# A minibinder on the helical face of a leucine rich repeat variant

The surface covered by this binder was a row of helices and adjoining loops on a leucine rich repeat variant from Acidithiobacillaceae. It mixed hydrophobic and polar side chains, with acidic residues at one edge and several arginines in nearby loops. The 82-residue minibinder met it mainly through its second and third helices. All structures and binding effects here are computed estimates that only experiments could confirm.

Target sequence: MQENANDLLEPWPSLELAARLDWALSPKLPAPYRQALLQEQWVQTRCYFARRTDLRPAEVEHFCKDPDYVVRLCMAKRPDLSPEQVAALCRDKDPNVRYAIARNALLSAEQRRQLLEDKDELVRQAAQKGPRPSQTRCRPGQVALYR

Starting binder sequence: GVSKEKLEEVKKLLVKKAKEILKEAKKEDPENAVIAQFVVNEMEKREGPTKDELVQLVRFIFDFLNVSEEDKEELRNILKKL

Here is the predicted structure of the unmutated complex.
């Protein structure tokens, strides 16, 4: 793709929500739009982008620190987290995020032991249930997403 | 275009259906309940919704929740009112 094609892109803020979502799922996502998605205000669209199987490590790190717990919950289900990211999600202030990471296969035995003593009853139950297999979904014309 | 009054009517129907889905999700899996509760909250906070906002929230339900085909068809029928 030529630099001129990027110059012809409609500005991200002027895109309708449907178009933003379609770009979040697109395997042909232009670089300026990929950058814009990191700061996208619509939580639903960030959730779609955060579940992509082709996120870069810096993007994974970015969304692990997302201010919205639902985005961090999406991240807690990923199989490609670093040990530091797993540890941070185990200490997340939101019990729903801790519930999700308690079901992640990357959780260490020590971390599981800690979550078995969590203040939240559902988090303790999740740690007892153990890991849920990572699954993906790929629809025609879209990048594959972690479920 | 679609009137503001029609958009609010459709939003109320979608919220009602999303709350039914939340009730069922609570019986099955806490993770599904979290996602369903998020969707209900997003719908309820939207005063004066646009058509695009409502359509994309329903798309989110389809993609992120385990919803029966019967519930999906009901949601589609509600959207057809727009």
């Amino acid at each position: 793709m030529q630099e001129n094609a990027n110059d012809l892109l409609e500005p991200w803020p002027s895109l309708e929500l449907a178009a933003r979502l379609d770009w979040a799922l697109s395997p042909k996502l232009p670089a300026p739009y990929r950058q814009a998605l990191l700061q996208e205000q619509w939580v639903q669209t960030r959730c779609y982008f955060a579940r992509r199987t082709d996120l870069r490590p810096a993007e994974v790190e970015h969304f692990c620190k997302d201010p919205d717990y639902v985005v961090r919950l999406c991240m807690a289900k990923r199989p490609d987290l670093s040990p530091e990211q797993v540890a941070a999600l185990c200490r997340d202030k939101d019990p729903n995020v801790r519930y999700a990471i308690a079901r992640n296969a990357l959780l260490s035995a020590e971390q599981r032991r800690q979550l078995l003593e969590d203040k939240d009853e559902l988090v303790r139950q999740a740690a007892q249930k153990g890991p849920r297999p990572s699954q993906t979904r790929c629809r025609p014309g879209q990048v594959a997403l972690y479920r | 275009g679609v009137s503001k009054e029609k958009l609010e009517e459709v939003k109320k129907l979608l919220v009602k259906k999303a709350k039914e889905i939340l009730k069922e999700a609570k019986k099955e899996d806490p993770e599904n309940a979290v996602i369903a509760q998020f969707v209900v909250n997003e719908m309820e906070k939207r005063e004066g919704p646009t058509k695009d906002e409502l359509v994309q929230l329903v798309r989110f339900i389809f993609d992120f929740l385990n919803v029966s085909e019967e519930d999906k068809e009901e949601l589609r029928n509600i959207l057809k009112k727009l």

## Helix 3 and the loop beyond it

As far as binding the target went, Asn66→Glu was predicted to be neutral. In the binder loop after helix 3, a hydrogen bond to target Arg147 became a salt bridge. Either kind of polar contact apparently served, and the starting design remained the running best.

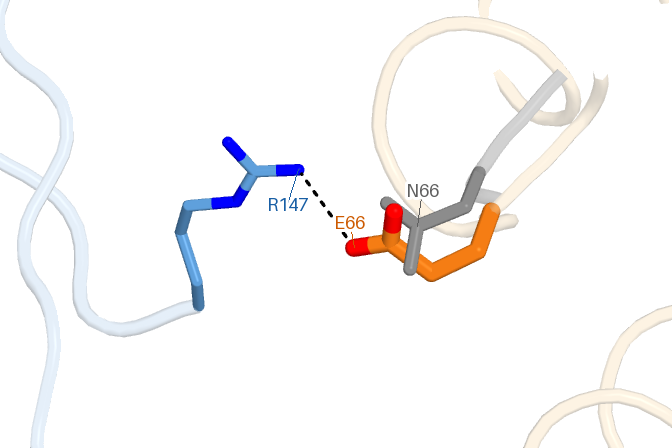
Asn66→Glu beside target Arg147, with the old side chain in gray, the new one in orange and the target in blue. Here and below, any dashes link polar atoms that lie close in one sampled model; some don't hold up in repeat predictions, and the text doesn't count them.

Glu53→Asp against the running best was a tie in predicted binding. The shorter side chain on helix 3 no longer rested against target Leu17 and Trp42, and binder Arg46 also left that tryptophan. A new backbone hydrogen bond from binder Gln56 to target Gln44 may have compensated. Glu53 stayed.

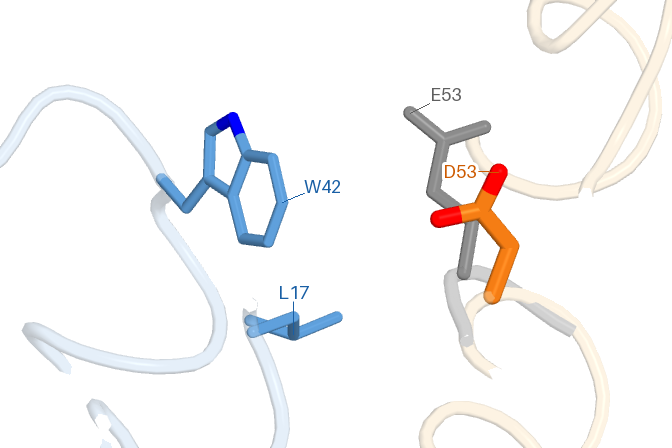
Glu53→Asp with target Leu17 and Trp42.

The Phe60→Gly variant was modelled as a stronger binder than the running best. The ring on helix 3 had lain against target Gln44, Cys47 and Tyr48, whereas glycine only grazed Gln44 and Tyr48. Elsewhere, binder Asn32 gained a hydrogen bond to target Lys77, and binder Ile35 settled against target Leu73 and Cys74. Removing the bulky ring may have let helix 2 sit closer. The mutation was carried forward.

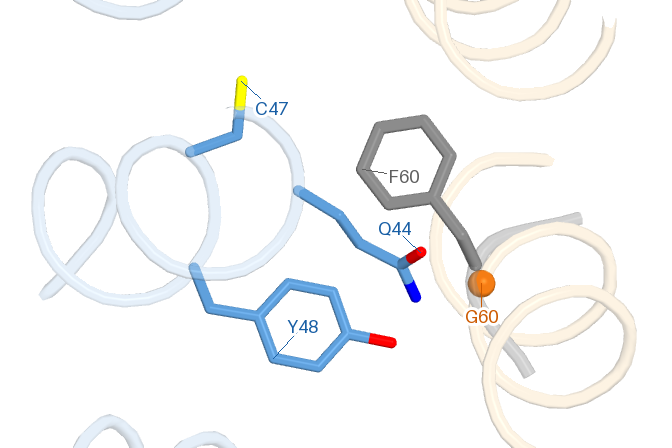
Phe60→Gly with target Gln44, Cys47 and Tyr48.

Arg59→Lys seemed to diminish predicted affinity and was dropped. Lysine preserved this helix 3 position's contact with target Leu21 but lost the salt bridge to target Asp22. Since the charge was unchanged, the pairing probably depended on arginine's reach and broad guanidinium group.

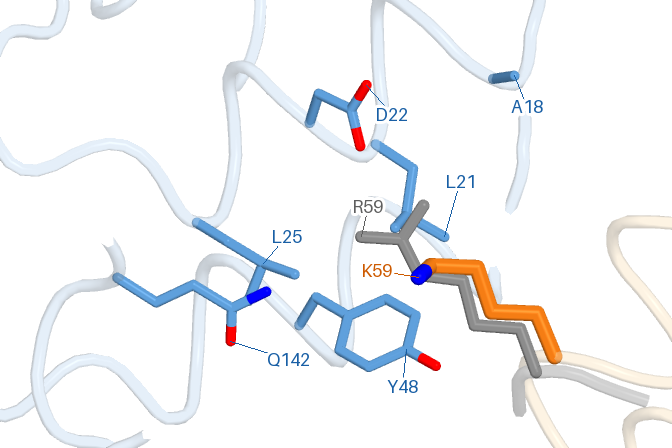
Arg59→Lys among target residues including Leu21 and Asp22.

## Helix 2 and the connecting loop

With Glu31→Gln, the binder was expected to bind much less tightly. Glutamine still lay against target Lys77, Tyr99 and Ala100, but could not form the salt bridge to target Arg132. The two side chains are nearly alike in shape, which pointed to charge as the important feature at this helix 2 position. Glu31 was retained.

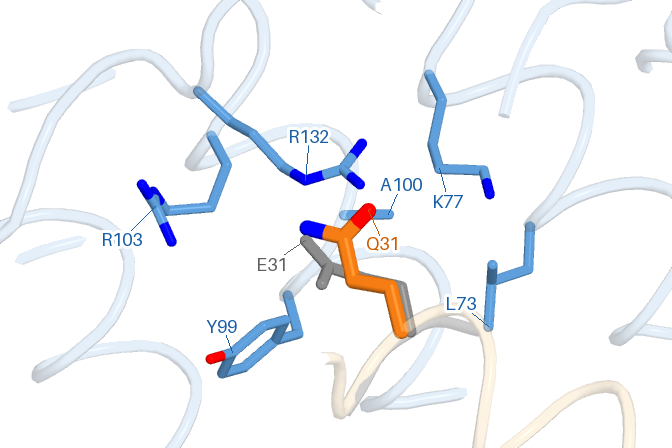
Glu31→Gln among target residues including Lys77, Tyr99, Ala100 and Arg132.

For binding, Arg46→Phe was computed to be detrimental. Arginine had reached from the binder's connecting loop to target Trp42, while phenylalanine found no lasting contact. A long, flexible cation may have suited the tryptophan ring better than a rigid aromatic group did. The running best was unchanged.

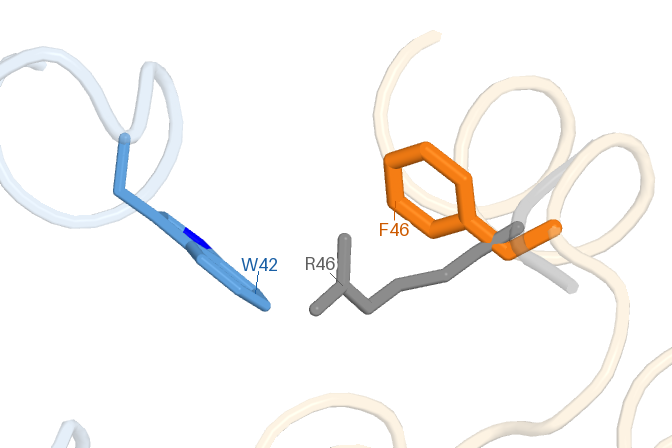
Arg46→Phe with target Trp42.

## Where the two helices met the target

Phe64→Leu against the running best left the predicted binding advantage with the running best. At the end of helix 3, phenylalanine had spanned target Gln44, Cys47, Tyr48 and Arg51, of which leucine reached only Arg51. Binder Asp52 and Gln56 also lost contact with target Leu17, although binder Phe62 gained a backbone hydrogen bond to target Arg137. This patch seemed to need the breadth of the ring, which stayed.

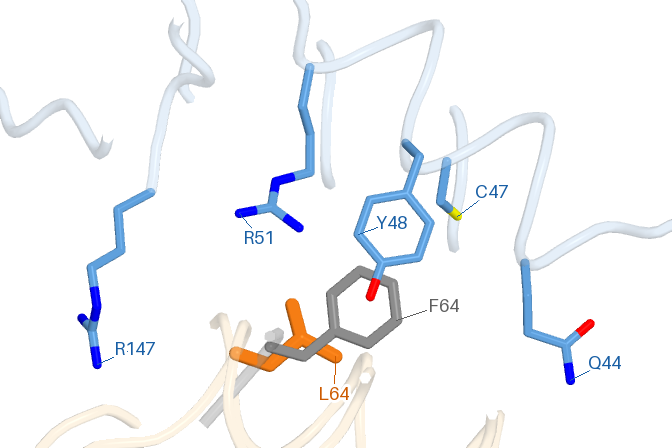
Phe64→Leu among target residues including Gln44, Cys47, Tyr48 and Arg51.

The Val34→Thr variant was predicted to be a stronger binder than the running best, and replaced it. On helix 2, both side chains touched target Tyr69, Leu73 and Asn96, so the contacts did not explain the gain. Threonine is shaped like valine, and its hydroxyl perhaps suited the partly polar surroundings.

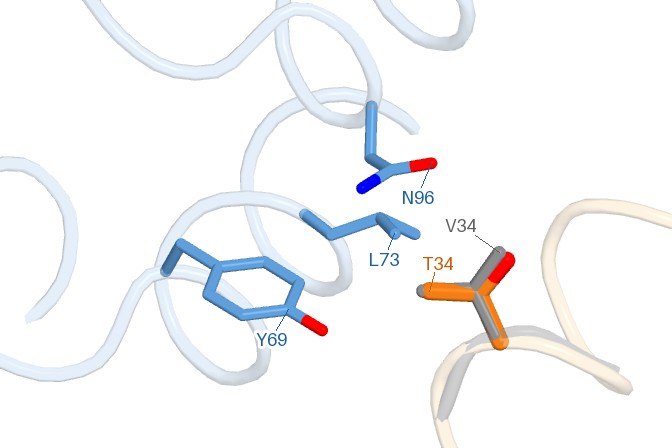
Val34→Thr with target Tyr69, Leu73 and Asn96.

Glu31→Thr appeared to diminish computed affinity sharply and was discarded. Threonine kept the packing against target Lys77, Tyr99 and Ala100, adding contact with target Leu73 and a hydrogen bond to Lys77. Like glutamine, however, it lost the salt bridge to target Arg132, a loss the added contacts apparently could not repay.

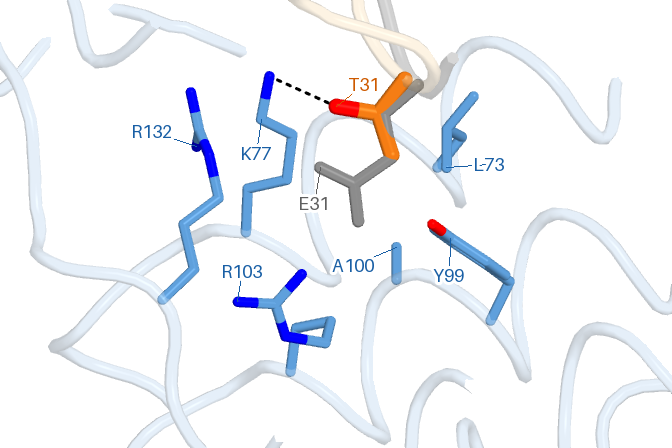
Glu31→Thr among target residues including Leu73, Lys77, Tyr99 and Arg132.

With Gly60→Thr, the binder was expected to bind more tightly. Where glycine had hardly reached target Gln44 and Tyr48, threonine nestled against both and hydrogen-bonded to them. Binder Asp52 also gained packing against target Ala18. A compact polar side chain seemed to fill the site without phenylalanine's bulk, and this variant became the running best.

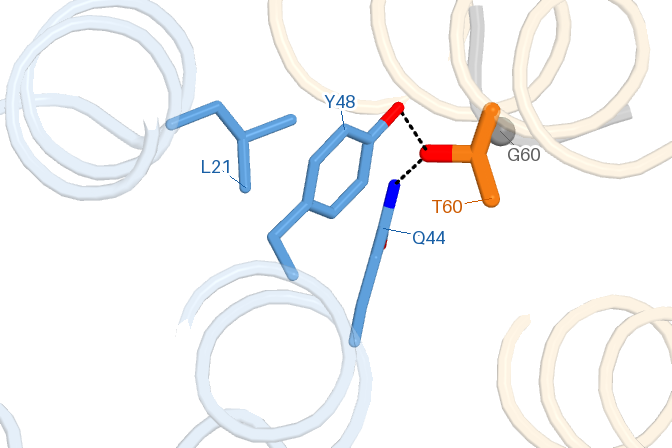
Gly60→Thr with target Leu21, Gln44 and Tyr48.

## Around the central contacts

In terms of predicted binding, Glu53→Asn was neutral and was not adopted. Asparagine maintained the contact with target Trp42, which binder Met43 now touched too. Together with the aspartate variant, this suggested that neither glutamate's length nor its charge was essential here.

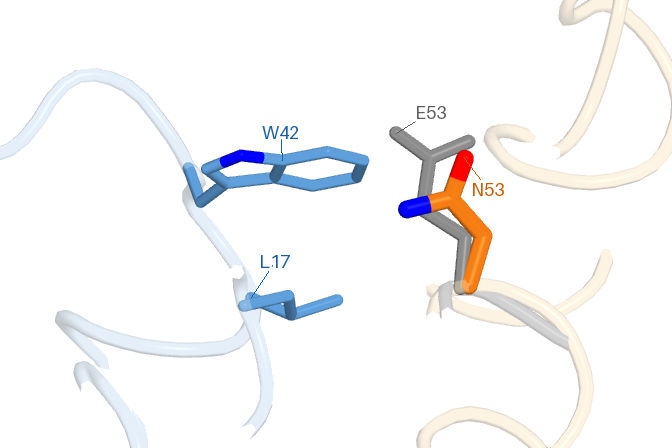
Glu53→Asn with target Leu17 and Trp42.

Phe38→Tyr and the running best came out level in modelled binding. The ring on helix 2 stayed against target Val43, Tyr69 and Val70, and added packing and a hydrogen bond with target Asp68. Binder Asp63 gained polar contacts with target Arg137 and Arg147, while binder Asn66 lost its bond to the latter. The new bonds may merely have offset those lost, including bonds to water. Phe38 remained.

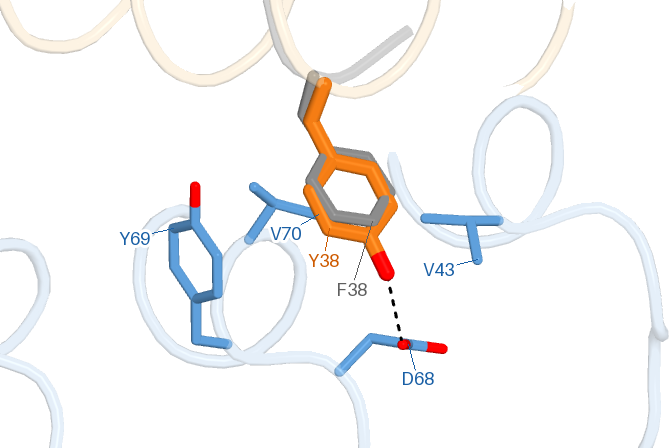
Phe38→Tyr with target Val43, Asp68, Tyr69 and Val70.

The Phe62→Trp variant was essentially no different from the running best in predicted binding. Either ring only brushed target Arg137 and Arg139 from helix 3, so the extra bulk presumably had little to engage. The mutation was set aside.

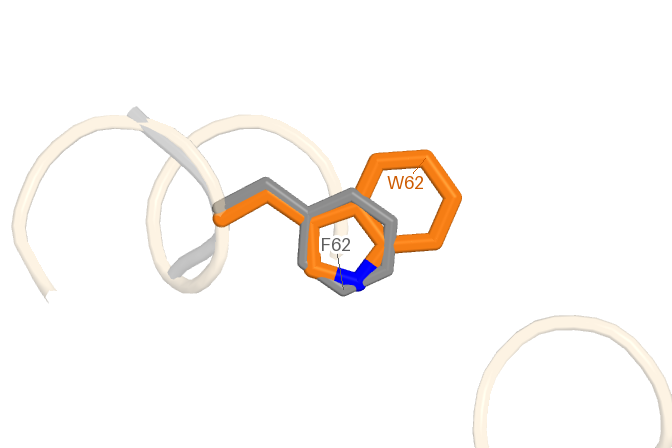
Phe62→Trp, with no target residue near enough to be drawn.

## Along the binding face of helix 3

Asp52→Lys seemed to lower modelled affinity and was not kept. Aspartate had sat near the like charge of target Glu16, but had also hydrogen-bonded to the backbone of target Leu17 and Ala18. Lysine removed both the like-charge pairing and those bonds, while still touching Ala18. Nearby, binder Gln56 gained hydrogen bonds to target Ala18 and Asp22, but binder Glu53, Gln56 and Arg59 lost packing. The lost contacts probably outweighed any electrostatic relief.

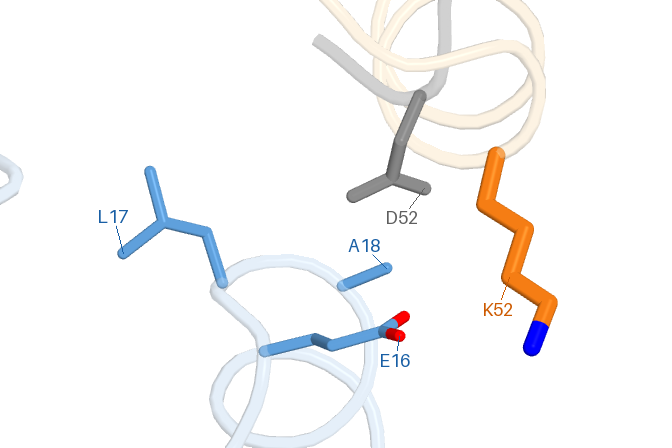
Asp52→Lys with target Glu16, Leu17 and Ala18.

With Thr60→Ala, the binder was expected to bind far less tightly. Alanine touched only target Gln44, giving up the packing against target Tyr48 and the hydrogen bonds to both. Threonine's advantage therefore seemed to come from its hydroxyl and fit as well as its modest size. Thr60 stayed.

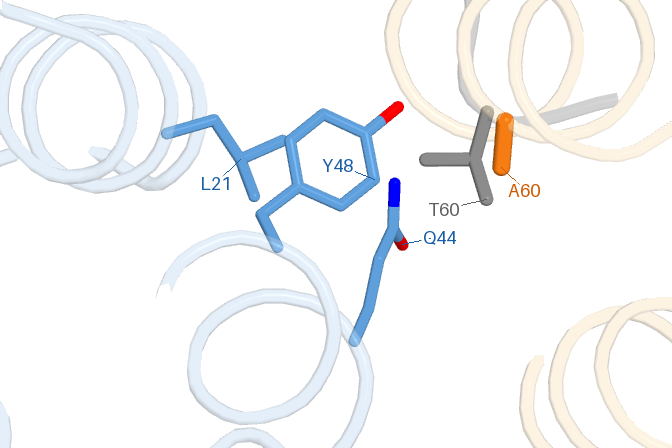
Thr60→Ala with target Leu21, Gln44 and Tyr48.

As far as binding went, Asp52→Thr was predicted to be strongly detrimental. Threonine still rested against target Ala18 and carried no charge to oppose target Glu16 but, like lysine, lacked the hydrogen bonds to the target backbone. This reinforced the inference that the carboxylate anchored this end of helix 3. Asp52 was retained.

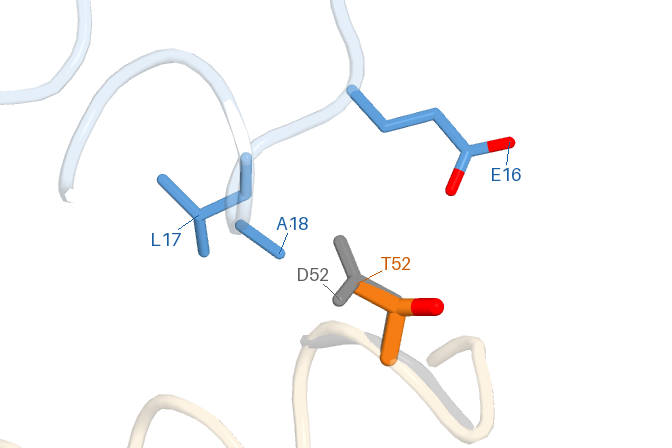
Asp52→Thr with target Glu16, Leu17 and Ala18.

## The whole interface

The best design overall carried Val34→Thr and Phe60→Thr, the latter reached by way of glycine. It was predicted to bind far better than the starting design, and its interface was modelled with confidence.

Final binder sequence: GVSKEKLEEVKKLLVKKAKEILKEAKKEDPENATIAQFVVNEMEKREGPTKDELVQLVRTIFDFLNVSEEDKEELRNILKKL

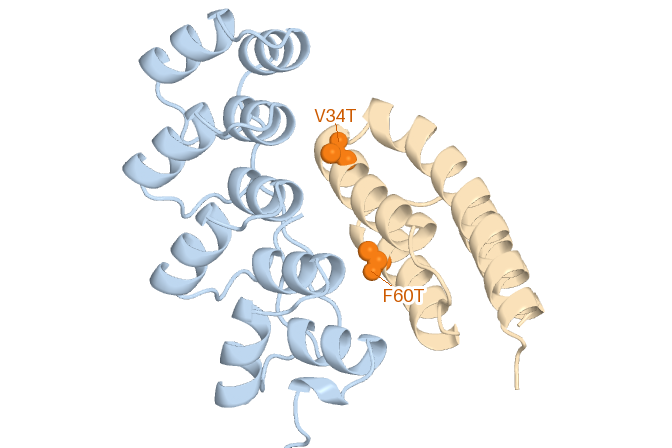
The final complex, with the target in pale blue, the binder in pale orange and the side chains that differ from the start as orange spheres.

On binder helix 2, the predictions favored glutamate at 31, paired with target Arg132, and threonine over valine at 34. In the connecting loop, they favored arginine at 46 against target Trp42. On helix 3, they favored aspartate at 52 to bond with the target backbone, arginine at 59 to reach target Asp22, a compact hydroxyl-bearing threonine at 60 against target Gln44 and Tyr48, and a broad aromatic ring at 64.

Binder positions 38, 53, 62 and 66 tolerated the related side chains tried, without predicted gain. The predictions argued most strongly against neutralizing position 31, giving up the backbone hydrogen bonds at 52 and trimming threonine to alanine at 60. They also disfavored phenylalanine at 46 or 60, lysine at 59 and leucine at 64.